Designing a nanobody against a YgjP-like metallopeptidase

The target is a YgjP-like metallopeptidase domain-containing protein from Acetobacteraceae, and its sequence here may cover just one domain. The site of interest spans short strands, helices and loops, with a mix of aromatic, aliphatic and charged side chains.

Target sequence: MNSFPSTPVIWKRSTKAKRITLRIEPVDGNIVLTLPPRATQAQAMAFLQEHGEWVAKALASLPPKTLLKAGHSIPIEGQLAPIIHEPEAKRGCWLDDEGLHVSGAAEHTERRVRDFLHKLASKRLNNSVRHYSGAMQLFPKRVDLRDVRSRWGSCTREGRIMLSWRLVFTPPHIRDYVVIHELAHLEHFNHSPAFWTLVERFCTKGASGRLAAERWLRNNGTALLRIA

Starting nanobody (VHH): EVQLVESGGGLVQAGGFLRLSCELRGSTFSIYDMAWFRQAPGKEREFVAGMDRLLLGQEFVKGRFTISRDNAKSTVYLQMSSLKPEDTAIYFCARVNFQLSSNPGRDADYWGRGTQVTVSS

This is the structural model for those sequences.
Amino acid sequence: MNSFPSTPVIWKRSTKAKRITLRIEPVDGNIVLTLPPRATQAQAMAFLQEHGEWVAKALASLPPKTLLKAGHSIPIEGQLAPIIHEPEAKRGCWLDDEGLHVSGAAEHTERRVRDFLHKLASKRLNNSVRHYSGAMQLFPKRVDLRDVRSRWGSCTREGRIMLSWRLVFTPPHIRDYVVIHELAHLEHFNHSPAFWTLVERFCTKGASGRLAAERWLRNNGTALLRIA
Amino acid sequence: EVQLVESGGGLVQAGGFLRLSCELRGSTFSIYDMAWFRQAPGKEREFVAGMDRLLLGQEFVKGRFTISRDNAKSTVYLQMSSLKPEDTAIYFCARVNFQLSSNPGRDADYWGRGTQVTVSS
């Protein structure tokens, strides 16, 4: 079955999965079912049907997609920036107080803007990791930026940190909270009081800043996944 | 102050049914992920089921348990069916963050006190 009812369903069987899981992938708006090796198709279908109301509500609550085209605006580091097409400009893509400028033919706008944003994200996130890694004296084995469809960041037991490039859309203090959060997992691979004490020691405005950042990501994060 | 208040546990015969309830107090319920965990005697706490408003999968213990939520009542439920003696455990409600958790099977922001479920043979 490839849809439910009209929404595409992506079926994944995983030897690492212990249970049937269901999610809405926000970037494309697809239903994703992951099955452990012994789960039957009938069990997975029954699970999807039983949770049809949840699926309908989740799909209905997805924000609209934001296009990387002239005349549209995107948040860059928390500040709304209009995309301004300047076909004859000698610079390829640049950001100033008026917005995000992009040259060349209109059909190249999306790619040029995306490339600029990925480069900006790399610069800002790597700088933040370097700063807080030093301040916290916690050093990841590796930091990767990815287009993660379901989370803002993660840290493995081996010390590999992943961060979403889409954090470039968040205000700097929100981005920094995520960086601090993942670095803190190098010391505490849990969300114990000790973990939160460490996070709050380095977050702007301490505990209140951390809680505000969590609320901000909850309220605004899904819209950022709908950009591009 | 954030509080998670579980109810609905008890003693039940094998093959029976229970519905566990958990009310979130002192926090906005509708924007947070909720989960159920359980801990049997001598074992580690394990994830049972979770529900995100938008993005998270639900996991069933072999398809016999169903999670649901009622945002108007700030309550999450675990409907348990076809109960077996091995389901005997303390069941904990938790407020979680699936988008930032590196270990979603073991981590929560807040834990309830737990409610005992005992399944007799």
């Amino acid at each position: 079955m490839n849809s439910f009812p009209s929404t595409p369903v992506i079926w994944k069987r995983s030897t690492k999965a212990k249970r049937i899981t269901l999610r809405i992938e926000p970037v494309d708006g697809n239903i994703v079912l992951t099955l452990p090796p012994r789960a039957t198709q009938a069990q997975a279908m029954a699970f999807l049907q039983e949770h049809g109301e949840w699926v309908a509500k989740a799909l209905a609550s997805l924000p609209p997609k934001t296009l990387l085209k002239a005349g549209h605006s995107i948040p860059i580091e928390g500040q709304l920036a209009p995309i301004i097409h300047e076909p004859e400009a000698k610079r390829g893509c640049w950001l100033d107080d008026e917005g995000l400028h992009v040259s060349g033919a209109a059909e190249h706008t999306e790619r040029r803007v995306r490339d600029f944003l990925h480069k900006l994200a790399s610069k800002r996130l790597n700088n933040s990791v370097r700063h807080y890694s030093g301040a916290m004296q916690l050093f990841p084995k590796r930091v990767d930026l990815r287009d993660v469809r379901s989370r803002w960041g993660s840290c493995t037991r081996e010390g590999r940190i992943m961060l979403s490039w889409r954090l470039v859309f968040t205000p700097p203090h929100i981005r920094d909270y995520v960086v601090i959060h993942e670095l803190a997992h190098l010391e505490h691979f849990n969300h114990s009081p000790a973990f939160w004490t460490l996070v709050e020691r380095f977050c702007t405005k301490g505990a209140s800043g951390r809680l505000a950042a969590e609320r901000w990501l909850r309220n605004n994060g899904t819209a950022l996944l709908r950009i591009a | 102050e954030v509080q998670l208040v579980e109810s609905g546990g008890g003693l039940v015969q094998a093959g029976g049914f229970l519905r566990l309830s958990c009310e979130l107090r002192g926090s906005t319920f509708s924007i947070y992920d909720m989960a159920w965990f359980r801990q049997a005697p001598g074992k580690e706490r394990e994830f049972v089921a979770g529900m995100d408003r938008l993005l998270l999968g639900q996991e069933f213990v072999k398809g016999r348990f169903t999670i649901s939520r009622d945002n108007a009542k700030s309550t999450v439920y675990l409907q348990m069916s076809s109960l077996k003696p091995e389901d005997t455990a303390i069941y904990f409600c938790a407020r979680v963050n699936f988008q930032l958790s590196s270990n979603p099977g073991r981590d929560a922001d807040y834990w309830g006190r737990g409610t005992q479920v005992t399944v007799s043979s």

Residues are numbered sequentially along each chain, without an antibody numbering scheme. Every structure and binding effect described here is computed, not measured. Each round makes substitutions in the template, the best design so far, within the nanobody's three binding loops, CDR1 to CDR3.

1. What does E59Q do in CDR2? Result: It is predicted to impair binding. The substitution removes a negative charge with little change in size. Neither design settles into a reliable pose on the target, so contacts cannot explain the difference. The starting design remains the template.

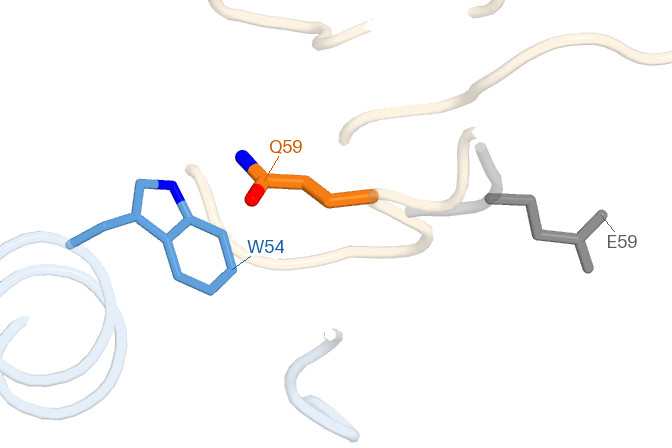
E59Q near target Trp54, with the old side chain in gray, the new one in orange and the target in blue. Dashes in these pictures mark polar contacts in a single prediction; a bond that most other predictions lack is treated as absent in the text.

2. How does T28I/A108Y/D109N fare in CDR1 and CDR3? Result: The variant is expected to be a weaker binder. It adds hydrophobic and aromatic bulk and neutralizes an acid, but its placement stays too uncertain to suggest a cause. The template is unchanged.

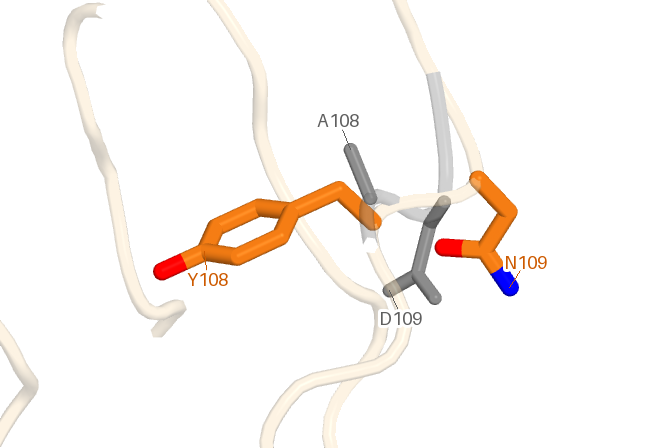
A108Y and D109N, with no target residue close enough to draw.

3. What about L100N in CDR3? Result: This too is predicted to impair binding. A polar amide replaces a hydrophobic side chain, again with no dependable pose before or after. Leu100 stays.

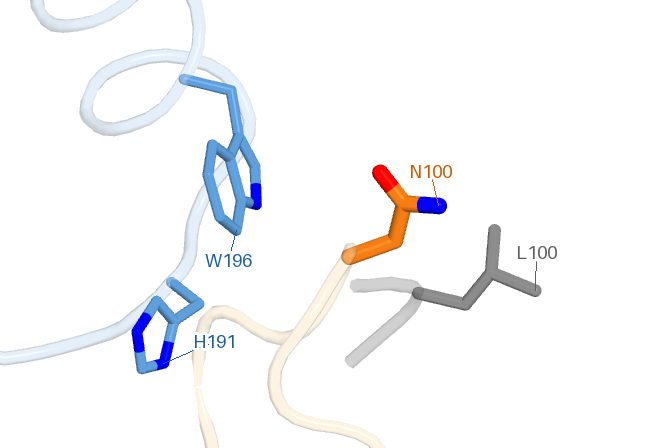
L100N with target His191 and Trp196.

4. What follows from R53D/L56I/Q58S in CDR2? Result: The trio is predicted to improve binding and becomes the template. A defined pose emerges, in which binder Asp53 forms a salt bridge with target Arg218, a residue the old arginine would tend to repel. Binder Ile56 makes a backbone-to-backbone hydrogen bond with target Leu22 and nestles against Leu22, Phe47, His51 and Trp54. Binder Ser58 pairs its backbone with target Ile20 and also rests on target Phe47. CDR2 thus lies along a target strand, an arrangement that may suit isoleucine, whose branched side chain favors extended backbones. The three substitutions arrive together, so none can take the credit alone.

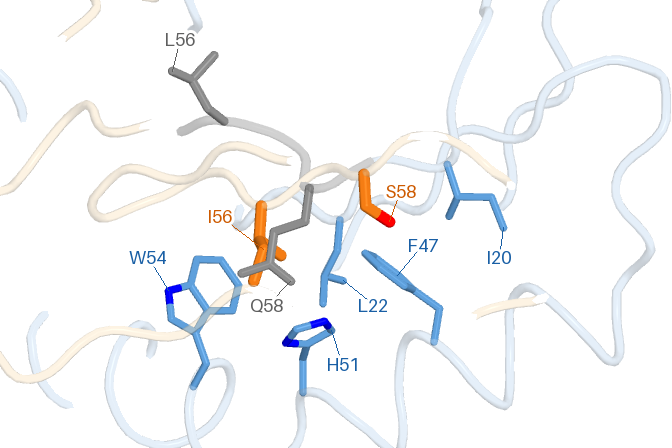
L56I and Q58S with target Ile20, Leu22, Phe47, His51 and Trp54.

5. How does L54N in CDR2 compare? Result: A much weaker binder is expected. In the template, Leu54 extends the backbone pairing to target Ile24 and lies against Ile24 and Pro26. With asparagine, the nanobody can no longer be placed reliably. Asparagine could make the same backbone bond, which suggests that leucine's hydrophobic side chain is what matters. Leu54 is kept.

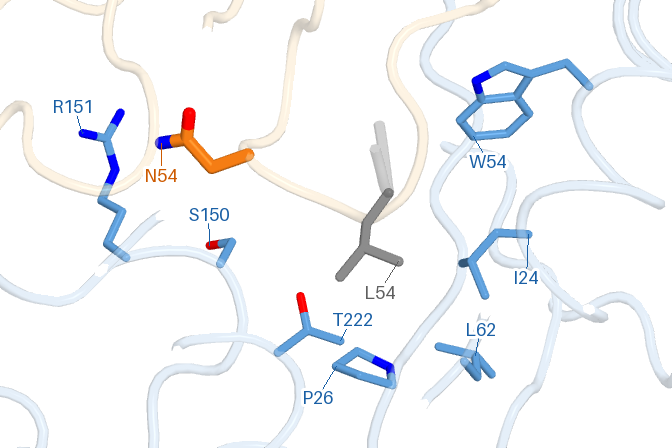
L54N with nearby target residues, including Ile24, Pro26 and Trp54.

6. What happens with Y32L/S58R/S102Y, one substitution in each loop? Result: The set is predicted to impair binding severely. In the template, Tyr32 leans on target Arg218, Ser58 pairs with the target strand, and Ser102 hydrogen-bonds to target His185 while touching Phe189. The variant has no well-defined pose. Replacing two small serines with bulky residues may crowd the interface, though losing the ring of Tyr32 could also contribute. All three are dropped.

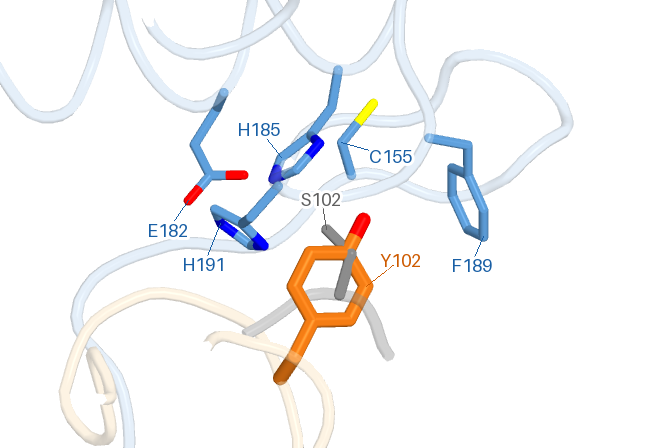
S102Y with target Cys155, Glu182, His185, Phe189 and His191.

7. What does E59Q do on the current template? Result: This time it is predicted to improve binding greatly, and it is carried forward. Binder Glu59 only grazes target Arg19, and Gln59 only grazes Lys18 and Arg19. These contacts do not explain the gain, especially since an acid would normally suit such basic neighbors. The contrast with round 1 shows that a substitution's predicted effect can reverse when the rest of the binder changes.

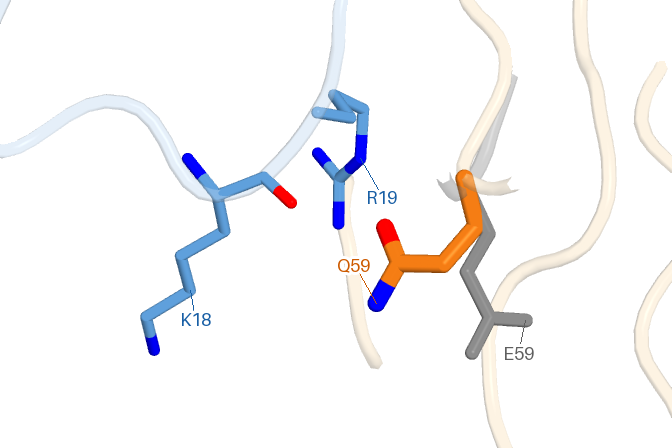
E59Q with target Lys18 and Arg19.

8. How does G57L fare in CDR2? Result: The variant is expected to be a stronger binder and becomes the template. Binder Gly57 makes only glancing contact with target Ile20, Thr21 and Phe47, whereas Leu57 packs against Thr21. Nearby, binder Gln59 gains a hydrogen bond to target Arg19. Leucine probably helps by covering more of the target strand, and replacing a flexible glycine may also steady CDR2.

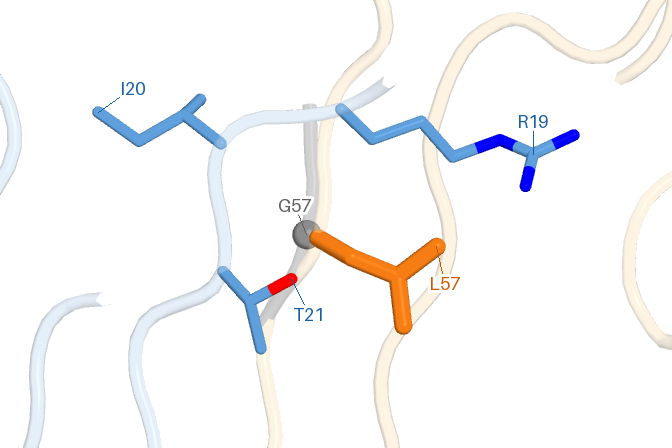
G57L with target Arg19, Ile20 and Thr21.

9. What comes of D33W/S102G/Y110F in CDR1 and CDR3? Result: This design is expected to be a far weaker binder. In the template, Asp33 forms a salt bridge with target Arg218, Ser102 now bonds to the backbone of target Cys155 and touches Phe189, and Tyr110 skims target Arg210 and Leu211. None of the replacements holds a steady contact. Binder Leu54 also loses target Pro26, and binder Gln99 loses its backbone pairing and packing with target Trp152. New CDR2 contacts with target Trp54 and Leu22 apparently cannot compensate. The lost polar bonds are plausible causes, but their effects are not separated here. The template stands.

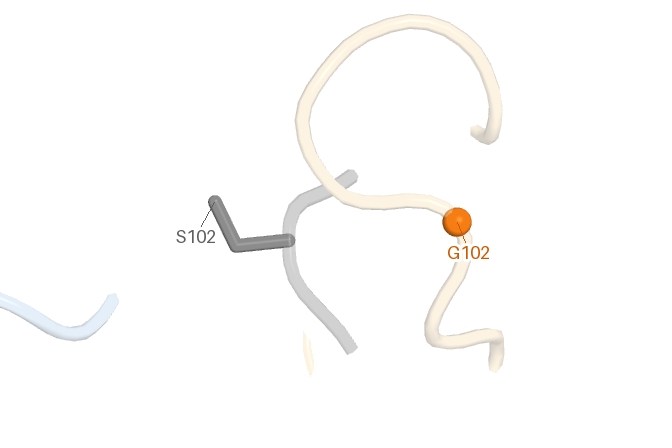
S102G, with no target residue close enough to draw.

10. What about D52Y/L55K/S101N in CDR2 and CDR3? Result: It is predicted to impair binding sharply. In the template, Asp52 brushes target Trp54, Leu55 rests against target Arg23, and Ser101 has a backbone hydrogen bond to target Arg151. The variant's pose shifts, and none of the new residues keeps a lasting contact. Hydrogen bonds from binder Gln59, Leu100 and Asp109 to target Arg19, His181 and His191, respectively, also disappear. Repulsion between lysine and target Arg23 is one possible factor, and added bulk is another. The set is discarded.

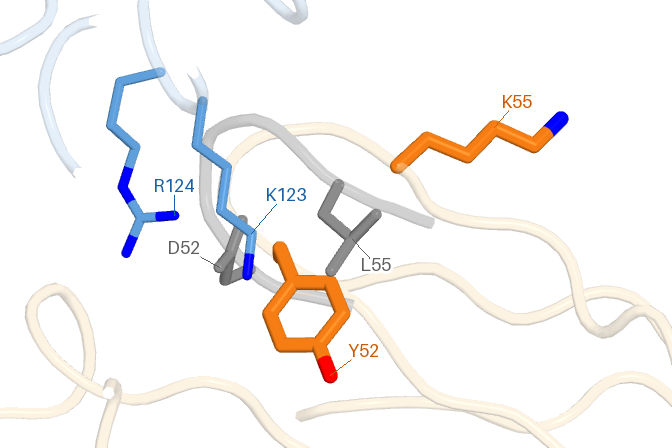
D52Y and L55K with target Lys123 and Arg124, the old binder overlaid on the new pose.

11. How does S102Q in CDR3 compare? Result: Binding is predicted to stay about the same. Binder Gln102 keeps serine's contacts with target Cys155 and Phe189, adds hydrogen bonds to Glu182 and His185, and packs against Ser154, Cys155 and His185. Binder Met51 also gains contact with target Trp54. However, binder Leu54 and Leu100 lose their packing against target Pro26 and Val178, respectively, which may cancel the gains. Ser102 stays.

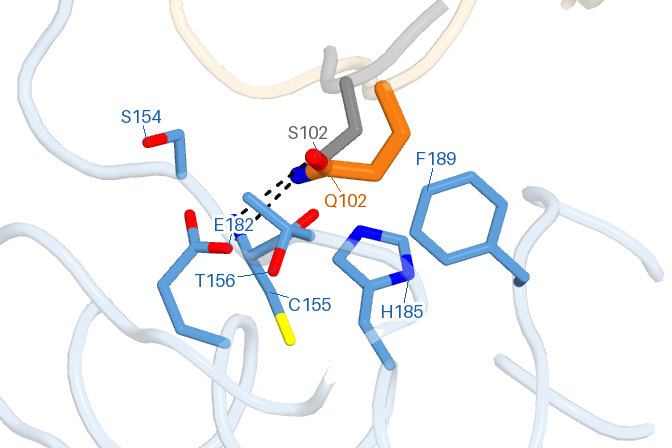
S102Q with target Ser154, Cys155, Thr156, Glu182, His185 and Phe189.

12. What does D53E do in CDR2? Result: The variant is expected to be a comparable binder. In this template, Asp53 no longer shows its earlier salt bridge and only brushes target Trp54 and Ala58, as does Glu53. Lengthening a loosely engaged side chain while keeping its charge seems to matter little. Asp53 is retained.

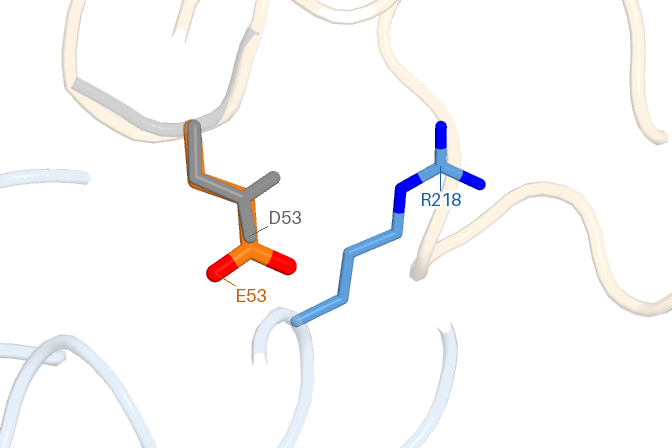
D53E with target Arg218.

13. What happens with I56S/S101W/S102Y in CDR2 and CDR3? Result: A much weaker binder is expected. The template's Ile56 pairs with target Leu22 and sits against Phe47, His51 and Trp54, while its Ser101 and Ser102 bond to target Arg151 and Cys155. The variant lacks a reliable pose. It may suffer from too little hydrophobic surface in CDR2, too much bulk in CDR3, or both. The template is kept.

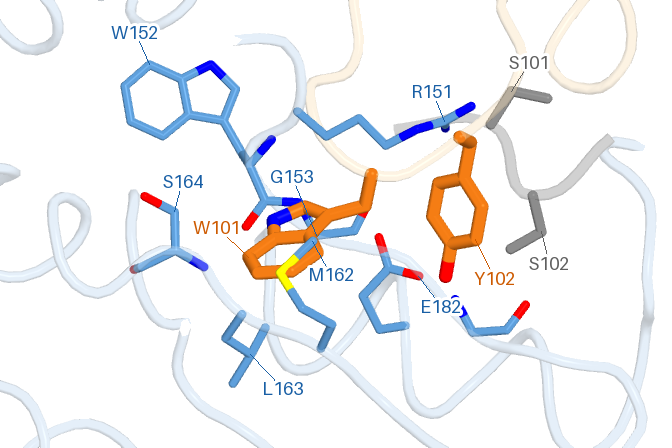
S101W and S102Y with nearby target residues, including Arg151, Trp152, Cys155 and Glu182.

14. How does D52I/R95T/Q99Y fare in CDR2 and CDR3? Result: The combination is predicted to impair binding greatly. Binder Asp52 and Arg95 only skim target Trp54 and Glu214, but binder Gln99 pairs its backbone with target Trp152 and packs against it. No trustworthy pose survives the change. Disturbing Gln99 is a plausible cause, although the two charged residues might also help shape the loops. None of the three is adopted.

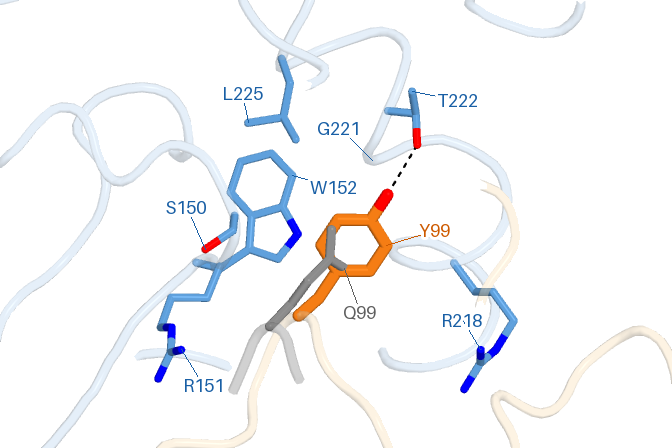
Q99Y with nearby target residues, including Ser150, Arg151, Trp152 and Arg218.

The best design is the template from round 8, carrying R53D/L56I/G57L/Q58S/E59Q. It has a confidently modelled interface and is expected to be a far stronger binder than the starting nanobody.

Final sequence: EVQLVESGGGLVQAGGFLRLSCELRGSTFSIYDMAWFRQAPGKEREFVAGMDDLLILSQFVKGRFTISRDNAKSTVYLQMSSLKPEDTAIYFCARVNFQLSSNPGRDADYWGRGTQVTVSS

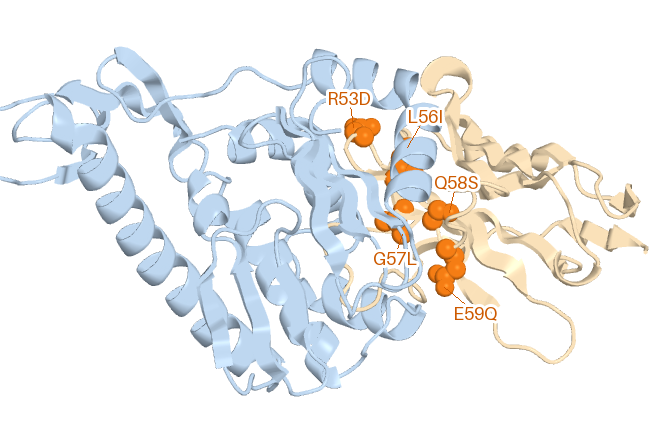
The final complex, with the target in pale blue, the binder in pale orange and side chains that differ from the start as orange spheres.

For this target, the predictions favor a CDR2 that pairs with the target strand, joining the backbones of binder positions 54, 56 and 58 to target Ile24, Leu22 and Ile20. They favor aliphatic side chains from Leu54 through Leu57, followed by a small Ser58 and, in this setting, a neutral Gln59. Either acid serves at position 53.

In CDR1, the favored design sets aromatic Tyr32 and acidic Asp33 against target Arg218. In CDR3, Gln99 pairs with target Trp152, and hydrophobic Leu100 sits among target Trp152, Tyr177, Val178 and His181. Binder Ser101 and Ser102 add hydrogen bonds, with glutamine tolerated at 102, and binder Asp107 and Asp109 bond to target His191. The nanobody's framework contributes through its own Phe47, Val61 and Thr66.

The predictions argue most directly against trading binder Leu54 for polar asparagine. On evidence from combined substitutions only, they also disfavor aromatic residues at binder positions 33, 99, 101 and 102, positive charges at 55 and 58, and a small polar residue at 56.